# Helix against helix: a minibinder for YciE

The target was YciE, a ferritin-like metal-binding protein from Paracoccaceae, and the sequence used may represent a single domain. The site was a mostly helical surface, with exposed hydrophobic side chains among polar and charged ones.

Target sequence: MKTFNDLFMHFLKDMYFAEQSILKMLPELAAAADDGRLGAVLQGRADETRQQIARLEEAFKALDQKPEGVTCEAILGLLQETEDVLNDGQGKGALQDAGLLACLQAIQHYEIARFNTLGAWARAKGLPAASHLQGALDMANAQHATLDDLAAAIHDSAVAA

Starting binder, 94 residues: SRRIRRRLRRELIRQIREMERIKEIVKGDPLYHYLARKTLAELRRLLEELKNLTPEDQEEFRRRVERMKRRVARMAKMAVDYDEAVREAKRYNQ

Folding the sequences together gives this model.
């Protein structure tokens, strides 16, 4: 029988895998960026992603569980699409930057959706992980705002080309 | 021509063999293994498409093969980085 706790733990493990996978990909993505602001955001994202991993590890600890991931098919697909942008493009430039940003925005919304769900469930159950998951959601929302600030300039440059 | 088709075929087979090696190296990492599987599947699909390649499609097909070669090269670098990380982890845990 599958319980609420089983579903909660599955999604928590999904996000642990997802954040670790994002971290692994960030150096390649930062190197591919042509716009300097996009490059700087991606370089700073590595430290932010380490902080998200740490928040998830504190959530596991608060639940008396060993931190571990399960393979997250959603993040694999999103990261594969990001690789496709790099593989199918003409190299560095405004069009590749717009494709990268679009892929990052999709990844960001996946993170927001999951951390919002996990946070809401943890609060409803009074779980001790709730504050750590709220921290993860707050970081994801701040990251989204940063990408939004970049979006107009990056997309305008790609459309003008 | 038959000569261009044979050259492209040999090149695709070489890339497939390289990706098979890479996939084995990274099979302990679900992300890298997934990316390797996808690359290998695409290479195999290109090899199948080559059977019916027409002269008018030849240049576009060459460009697709060149994109895949660059993708394999990036995957090879990823595999080297992964292999190094695994060796470091083993030394540290002993």
């Amino acid at each position: 029988m599958k319980t609420f706790n089983d579903l909660f733990m599955h999604f928590l493990k999904d996000m642990y895998f997802a954040e670790q996978s994002i971290l692994k990909m960030l150096p390649e993505l930062a190197a591919a960026a042509d716009d300097g602001r996009l490059g700087a955001v991606l370089q700073g994202r590595a430290d932010e992603t380490r902080q998200q991993i740490a928040r998830l590890e504190e959530a596991f600890k608060a639940l008396d569980q060993k931190p571990e991931g399960v393979t997250c098919e959603a993040i694999l697909g999103l990261l594969q699409e990001t690789e496709d942008v790099l593989n199918d493009g003409q190299g560095k430039g405004a069009l590749q930057d717009a494709g990268l940003l679009a892929c990052l925005q999709a990844i960001q919304h996946y993170e927001i959706a999951r951390f919002n769900t996990l946070g809401a469930w943890a609060r409803a159950k009074g779980l001790p992980a709730a504050s750590h998951l709220q921290g993860a959601l707050d970081m994801a929302n701040a990251q989204h705002a940063t990408l939004d600030d970049l979006a107009a300039a990056i997309h305008d440059s790609a459309v003008a080309a | 021509s038959r000569r261009i088709r044979r050259r492209l075929r040999r090149e695709l087979i070489r890339q497939i063999r390289e990706m098979e090696r890479i996939k084995e190296i990274v099979k302990g990492d679900p992300l890298y293994h997934y990316l390797a599987r996808k690359t290998l599947a695409e290479l195999r699909r290109l090899l199948e498409e080559l059977k019916n390649l027409t002269p008018e499609d030849q240049e576009e097909f060459r460009r697709r093969v060149e994109r895949m070669k660059r993708r394999v090269a990036r995957m090879a670098k990823m595999a080297v980085d992964y292999d190094e990380a695994v060796r470091e982890a083993k030394r540290y845990n002993q």

All structures and binding effects described here came from computational prediction, and none was measured at the bench.

At the start, the beginning of binder helix 2 placed P30 against target F17, L31 among target S21, K24, M25 and L76, and Y34 across target L76 and Q80. From helix 3, binder R67, R71 and R74 faced a largely acidic patch formed by target E28, E83, D84, N87 and D88. Each round mutated the parent, meaning the best binder up to that point.

## Helix 3 and the acidic patch

In round 1, the D29E/R67Y change seemed to hurt predicted binding. In the binder loop, E29 kept the aspartate's salt bridge to target K24 and added packing against it. Binder R67 had rested on target D88, whereas the tyrosine also reached N87 and hydrogen-bonded to D84. Binder R70 and R74 gained contacts too, while binder K38 left target Q80. These contacts did not readily explain the decline, and the pair was dropped.

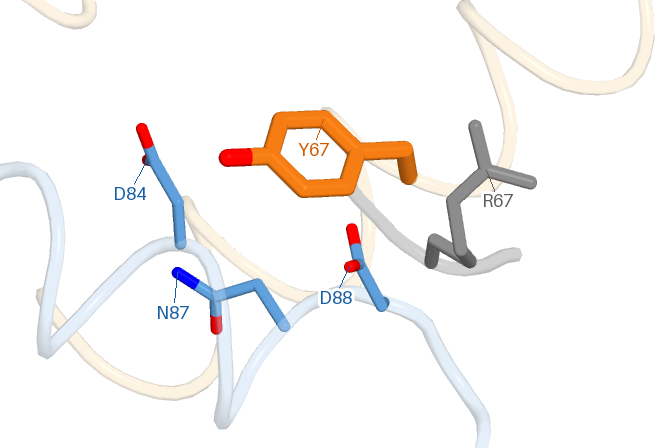
R67Y beside target D84, N87 and D88, with the old side chain in gray, the new one in orange and target residues in blue. In every panel, a dashed line is a polar contact in that particular model; the text goes by what most predictions agree on, which may be fewer bonds.

In the round 2 model, R67H/R71K appeared to leave the design worse at binding. Binder H67 packed against target N87 and D88 and hydrogen-bonded to the N87 backbone. Binder K71 preserved the arginine's salt bridge to target D84 and its contact with N87. Nothing obvious was lost, so the cause remained unclear, and the parent stayed.

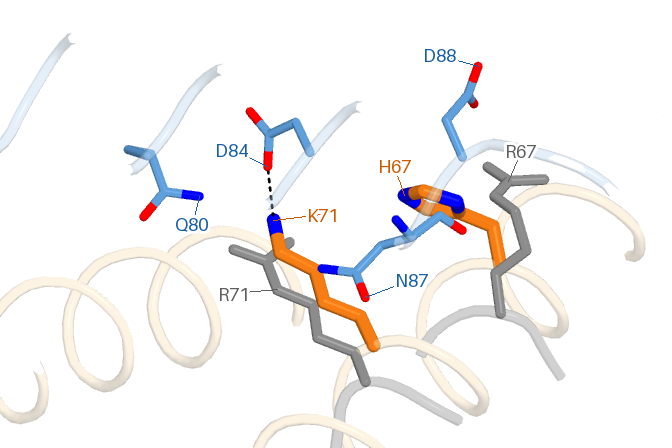
R67H and R71K with target Q80, D84, N87 and D88.

For L35I/R67Q in round 3, the affinity prediction was a decline from the parent. Binder Q67 added hydrogen bonds to the backbone of target D88 and G89. However, where binder L35 had sat against target Q80, isoleucine only grazed M25 and Q80. A side chain that branches closer to the backbone may have fitted poorly there, though neither mutation was tested alone.

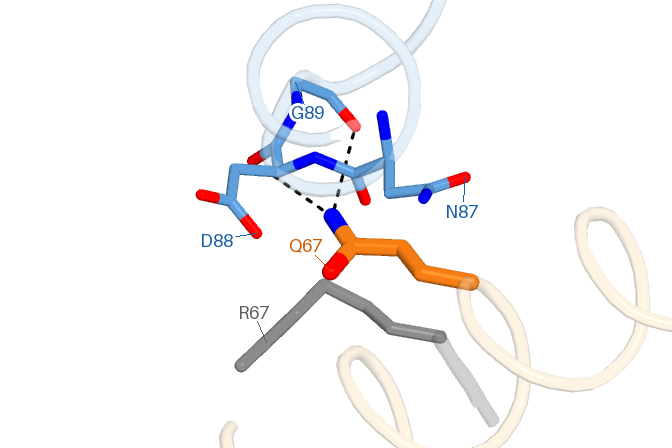
R67Q with target N87, D88 and G89.

## The start of helix 2 and its partners on helix 3

Round 4 brought P30T/L31I/L35T/R71Q, which appeared to impair modelled binding severely. The variant could not be placed reliably on the target, so there were no new contacts to read. It had altered the binder residues covering target F17, M25 and L76, and removed the charge paired with target D84. Losing hydrophobic fit and a salt bridge together was a plausible cause.

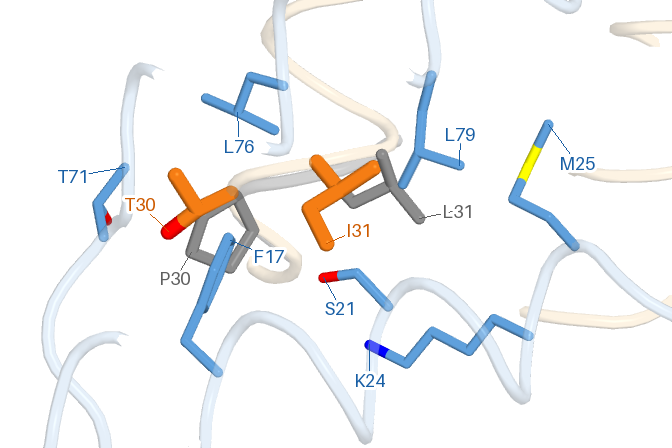
L31I and P30T, with the variant laid onto the earlier design's pose, near target F17, S21, K24, M25, T71, L76 and L79.

The G28E/R67N change in round 5 seemed to help predicted binding, and it became the parent. Binder N67 exchanged the arginine's contact with target D88 for packing on N87 and a hydrogen bond to its backbone. Binder position 28 had no stable target contact before or after. The short amide may have suited the end of the target helix, but histidine had made a similar bond in a losing pair, and an indirect contribution from G28E remained possible.

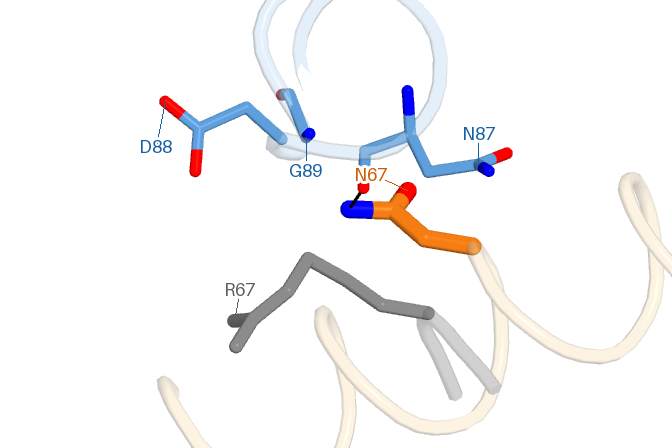
R67N with target N87, D88 and G89.

As modelled in round 6, P30K/Y34M/L35A/N67Q left the design far worse at binding, with no trustworthy placement on the target. In the parent, binder P30, Y34 and L35 had covered target F17, M25, L76 and Q80, while binder N67 held the backbone of target N87. Putting a charge beside phenylalanine and trimming leucine to alanine probably eroded the packing, but the blame could not be divided.

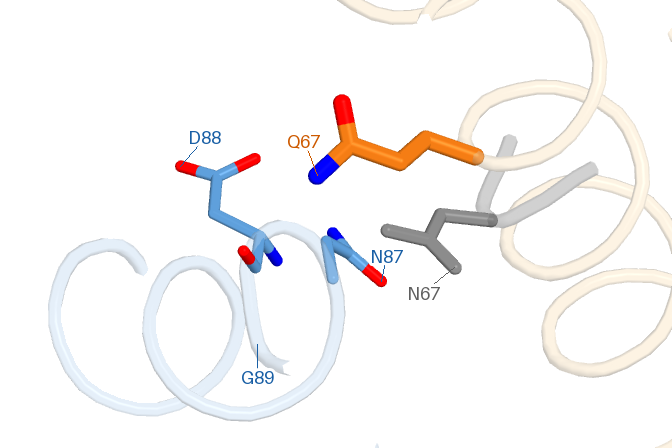
N67Q with target N87, D88 and G89.

Round 7 tested Y32L/Y34H/T39Q/D57E, and predicted affinity fell below the parent's. Binder L32 lost the tyrosine's contact with target K24, and the smaller H34 kept target L76 but let go of Q80. Binder Q39 merely brushed target N87, and position 57 stayed out of the interface. Reduced coverage by the aromatic rings was the likeliest explanation.

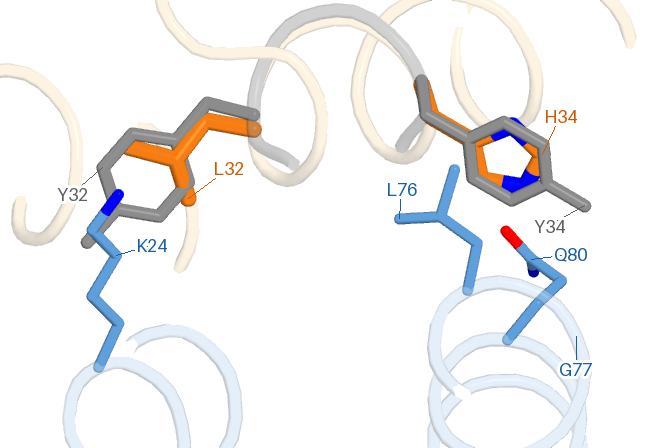
Y34H and Y32L with target K24, L76, G77 and Q80.

## Further along helices 2 and 3

N52R/R64K, in round 8, appeared to have essentially no effect on computed binding. Neither binder position engaged the target consistently with either side chain, which fitted the neutral result. The pair was not kept.

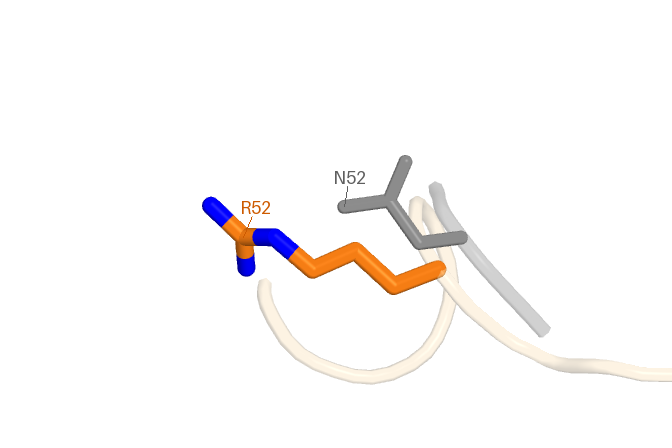
N52R, with no target residue close enough to be drawn.

In round 9, the E42F/E60S/R64K/M75K change seemed to help predicted binding greatly, and the whole set was carried forward. None of these positions had held a steady contact before. Now binder F42 lay against target N87, binder S60 skimmed target Q90, binder K64 formed a salt bridge with target D88, and binder K75 paired with target E28 and E83.

The neighbours rearranged as well. Binder R71 gave up target D84 and gained E28, binder R74 lost its bonds to target E28 and N87, and binder N67 and M68 picked up target L86 and N87, respectively. Removing glutamates and adding a lysine plausibly suited this acidic surface, with the ring supplying extra packing. No single mutation could take the credit, and R64K had just been part of a neutral pair.

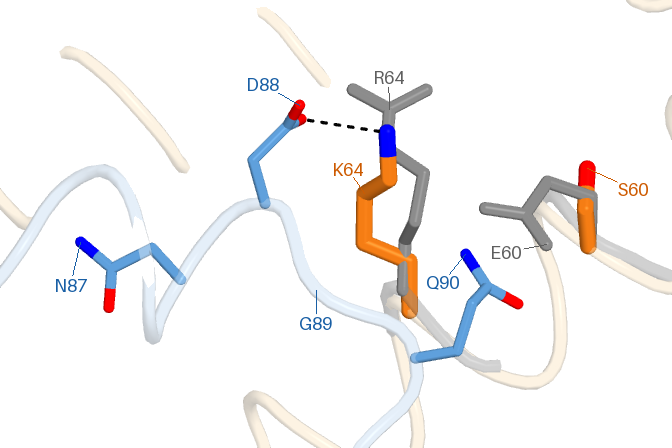
R64K and E60S, with the old binder laid onto the new pose, near target N87, D88, G89 and Q90.

In the round 10 model, F42M/R63E appeared to make a weaker binder. Binder M42 lost the ring's packing on target N87 and only glanced off Q80 and D84, while binder E63 lost the arginine's contact with target Q90. Binder R71 and R74 recovered earlier bonds, but K64 lost its salt bridge and N67 its bonds to the backbone of target L86 and N87. Either the missing ring or the extra negative charge could have been responsible.

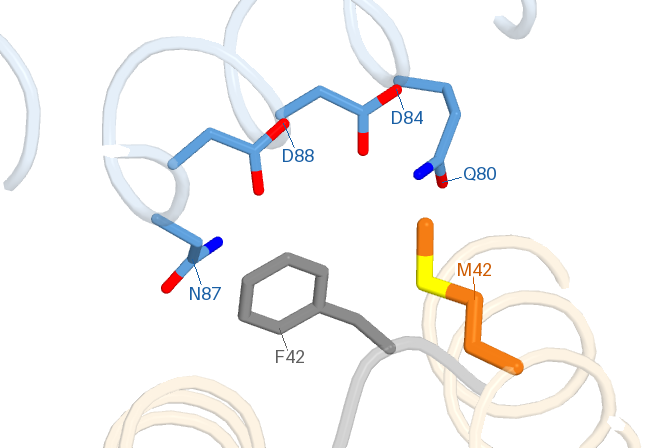
F42M with target Q80, D84, N87 and D88.

## The hydrophobic patch and the surroundings of target N87

For P30M/L31Y/Y34I/R71N in round 11, the affinity prediction was a steep decline. Binder M30 still covered target F17 and also reached T71, and binder I34 kept the tyrosine's partners. The bulkier binder Y31, however, left target S21 and L76 and picked up L79, while binder L35 came away from target M25 and Q80. Binder N71 hydrogen-bonded to the target but could not replace the arginine's salt bridges to target E28 and E83. Disturbance of both the hydrophobic and the acidic patch probably contributed.

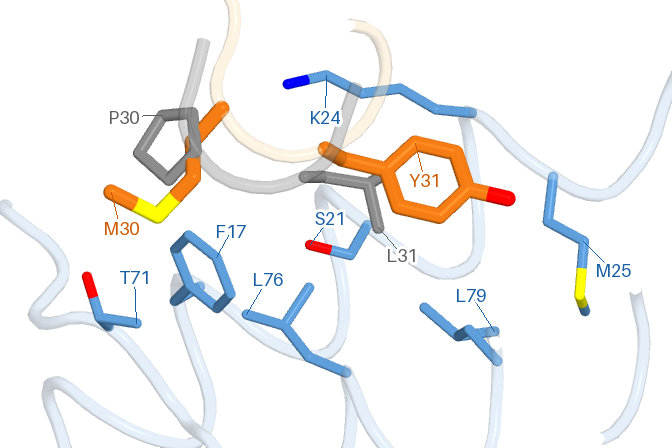
L31Y and P30M with target F17, S21, K24, M25, T71, L76 and L79.

Round 12's T39M/N67L appeared to leave predicted binding about where it was, and was not adopted. Binder M39 packed against target N87, which threonine had scarcely reached. Binder L67 gave up the asparagine's hydrogen bonds to the backbone of target L86, N87 and G89. Either a gain offset a loss, or those bonds mattered less than they looked.

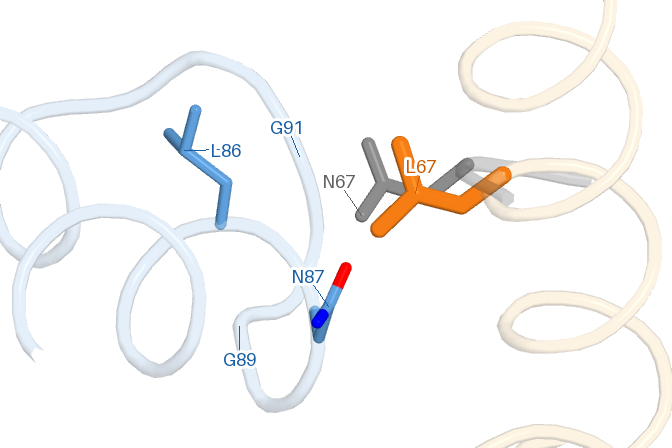
N67L with target L86, N87, G89 and G91.

The T39Q/F42Y change in round 13 seemed to help modelled binding and gave a new parent. The longer binder Q39 turned a faint contact with target N87 into a hydrogen bond. Binder Y42 kept the ring on target N87, extended its packing to D88, and hydrogen-bonded to both D88 and the N87 backbone. These additions apparently outweighed the loss of salt bridges from binder K64 to target D88 and from binder K75 to target E28. T39Q had made no such bond in round 7, so its role probably depended on its surroundings.

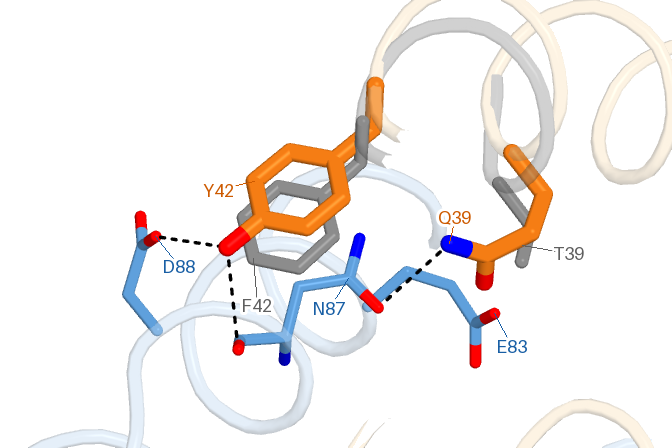
F42Y and T39Q with target E83, N87 and D88.

According to the round 14 model, L31E/Y42W left the design far worse at binding. Binder E31 gained a salt bridge to target K24, but both it and binder L35 lost touch with target M25. Binder W42 retained the tyrosine's packing without its hydrogen bonds. The lysine salt bridges lost in round 13 returned, yet did not rescue the design. Partly burying a carboxylate beside target L76 and L79 was probably costly, and removing the hydroxyl may have added to the damage.

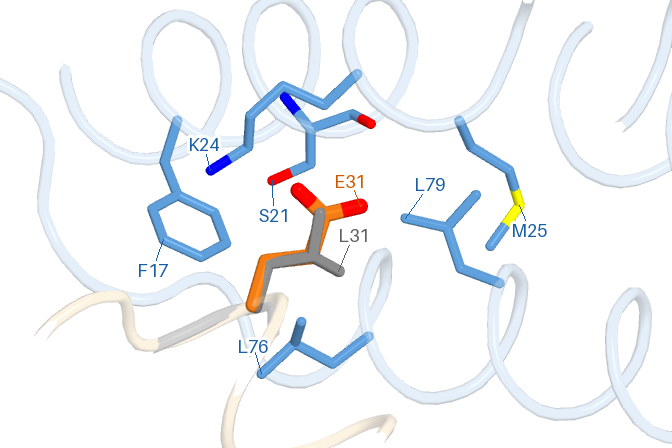
L31E with target F17, S21, K24, M25, L76 and L79.

With Y34R/K38L in round 15, expected affinity dropped relative to the parent. Binder R34 kept the tyrosine's contacts with target L76 and Q80 and added a salt bridge to E73. Binder L38 spread from target Q80 onto E83 and D84, while binder N67 lost its bond to the backbone of target N87. The contacts gave no clear explanation, although leucine may have been a poorer neighbour than lysine for those carboxylates.

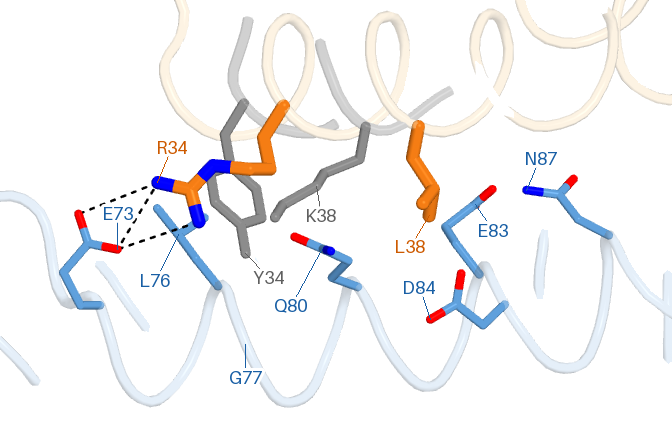
Y34R and K38L with target E73, L76, G77, Q80, E83, D84 and N87.

## The interface as a whole

The best design was the one from round 13, which was predicted to bind far better than the start and had a confidently modelled interface. Relative to the start, it carried G28E/T39Q/E42Y/E60S/R64K/R67N/M75K.

Final binder: SRRIRRRLRRELIRQIREMERIKEIVKEDPLYHYLARKQLAYLRRLLEELKNLTPEDQESFRRKVENMKRRVARKAKMAVDYDEAVREAKRYNQ

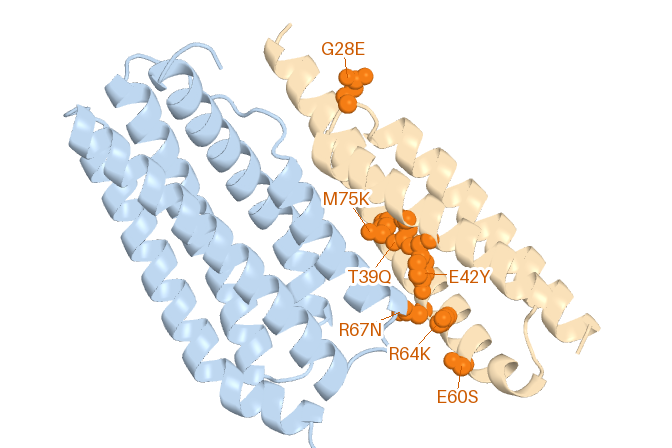
The whole final complex, with the target in pale blue, the binder in pale orange and side chains that differ from the start as orange spheres.

Over target F17, K24, M25, L76 and Q80, the predictions favored keeping the binder's original packing: proline at 30, leucines at 31 and 35, and tyrosines at 32 and 34, flanked by D29 and K38. Around target N87 and D88, they favored an aromatic ring at binder position 42, best as tyrosine together with glutamine at 39. Asparagine at binder position 67 bonded to the target backbone, although leucine was tolerated alongside T39M. Opposite target E28 and E83, they favored long, positively charged side chains at binder positions 71, 74 and 75.

The predictions disfavored designs that put a charged, bulky or beta-branched residue at binder position 31, replaced L35, Y34 or R71, or removed the ring at 42. Because mutations always came in groups, these preferences were inferred from combinations. Extra salt bridges did not by themselves signal better predicted binding, particularly when the hydrophobic patch was disturbed to make them.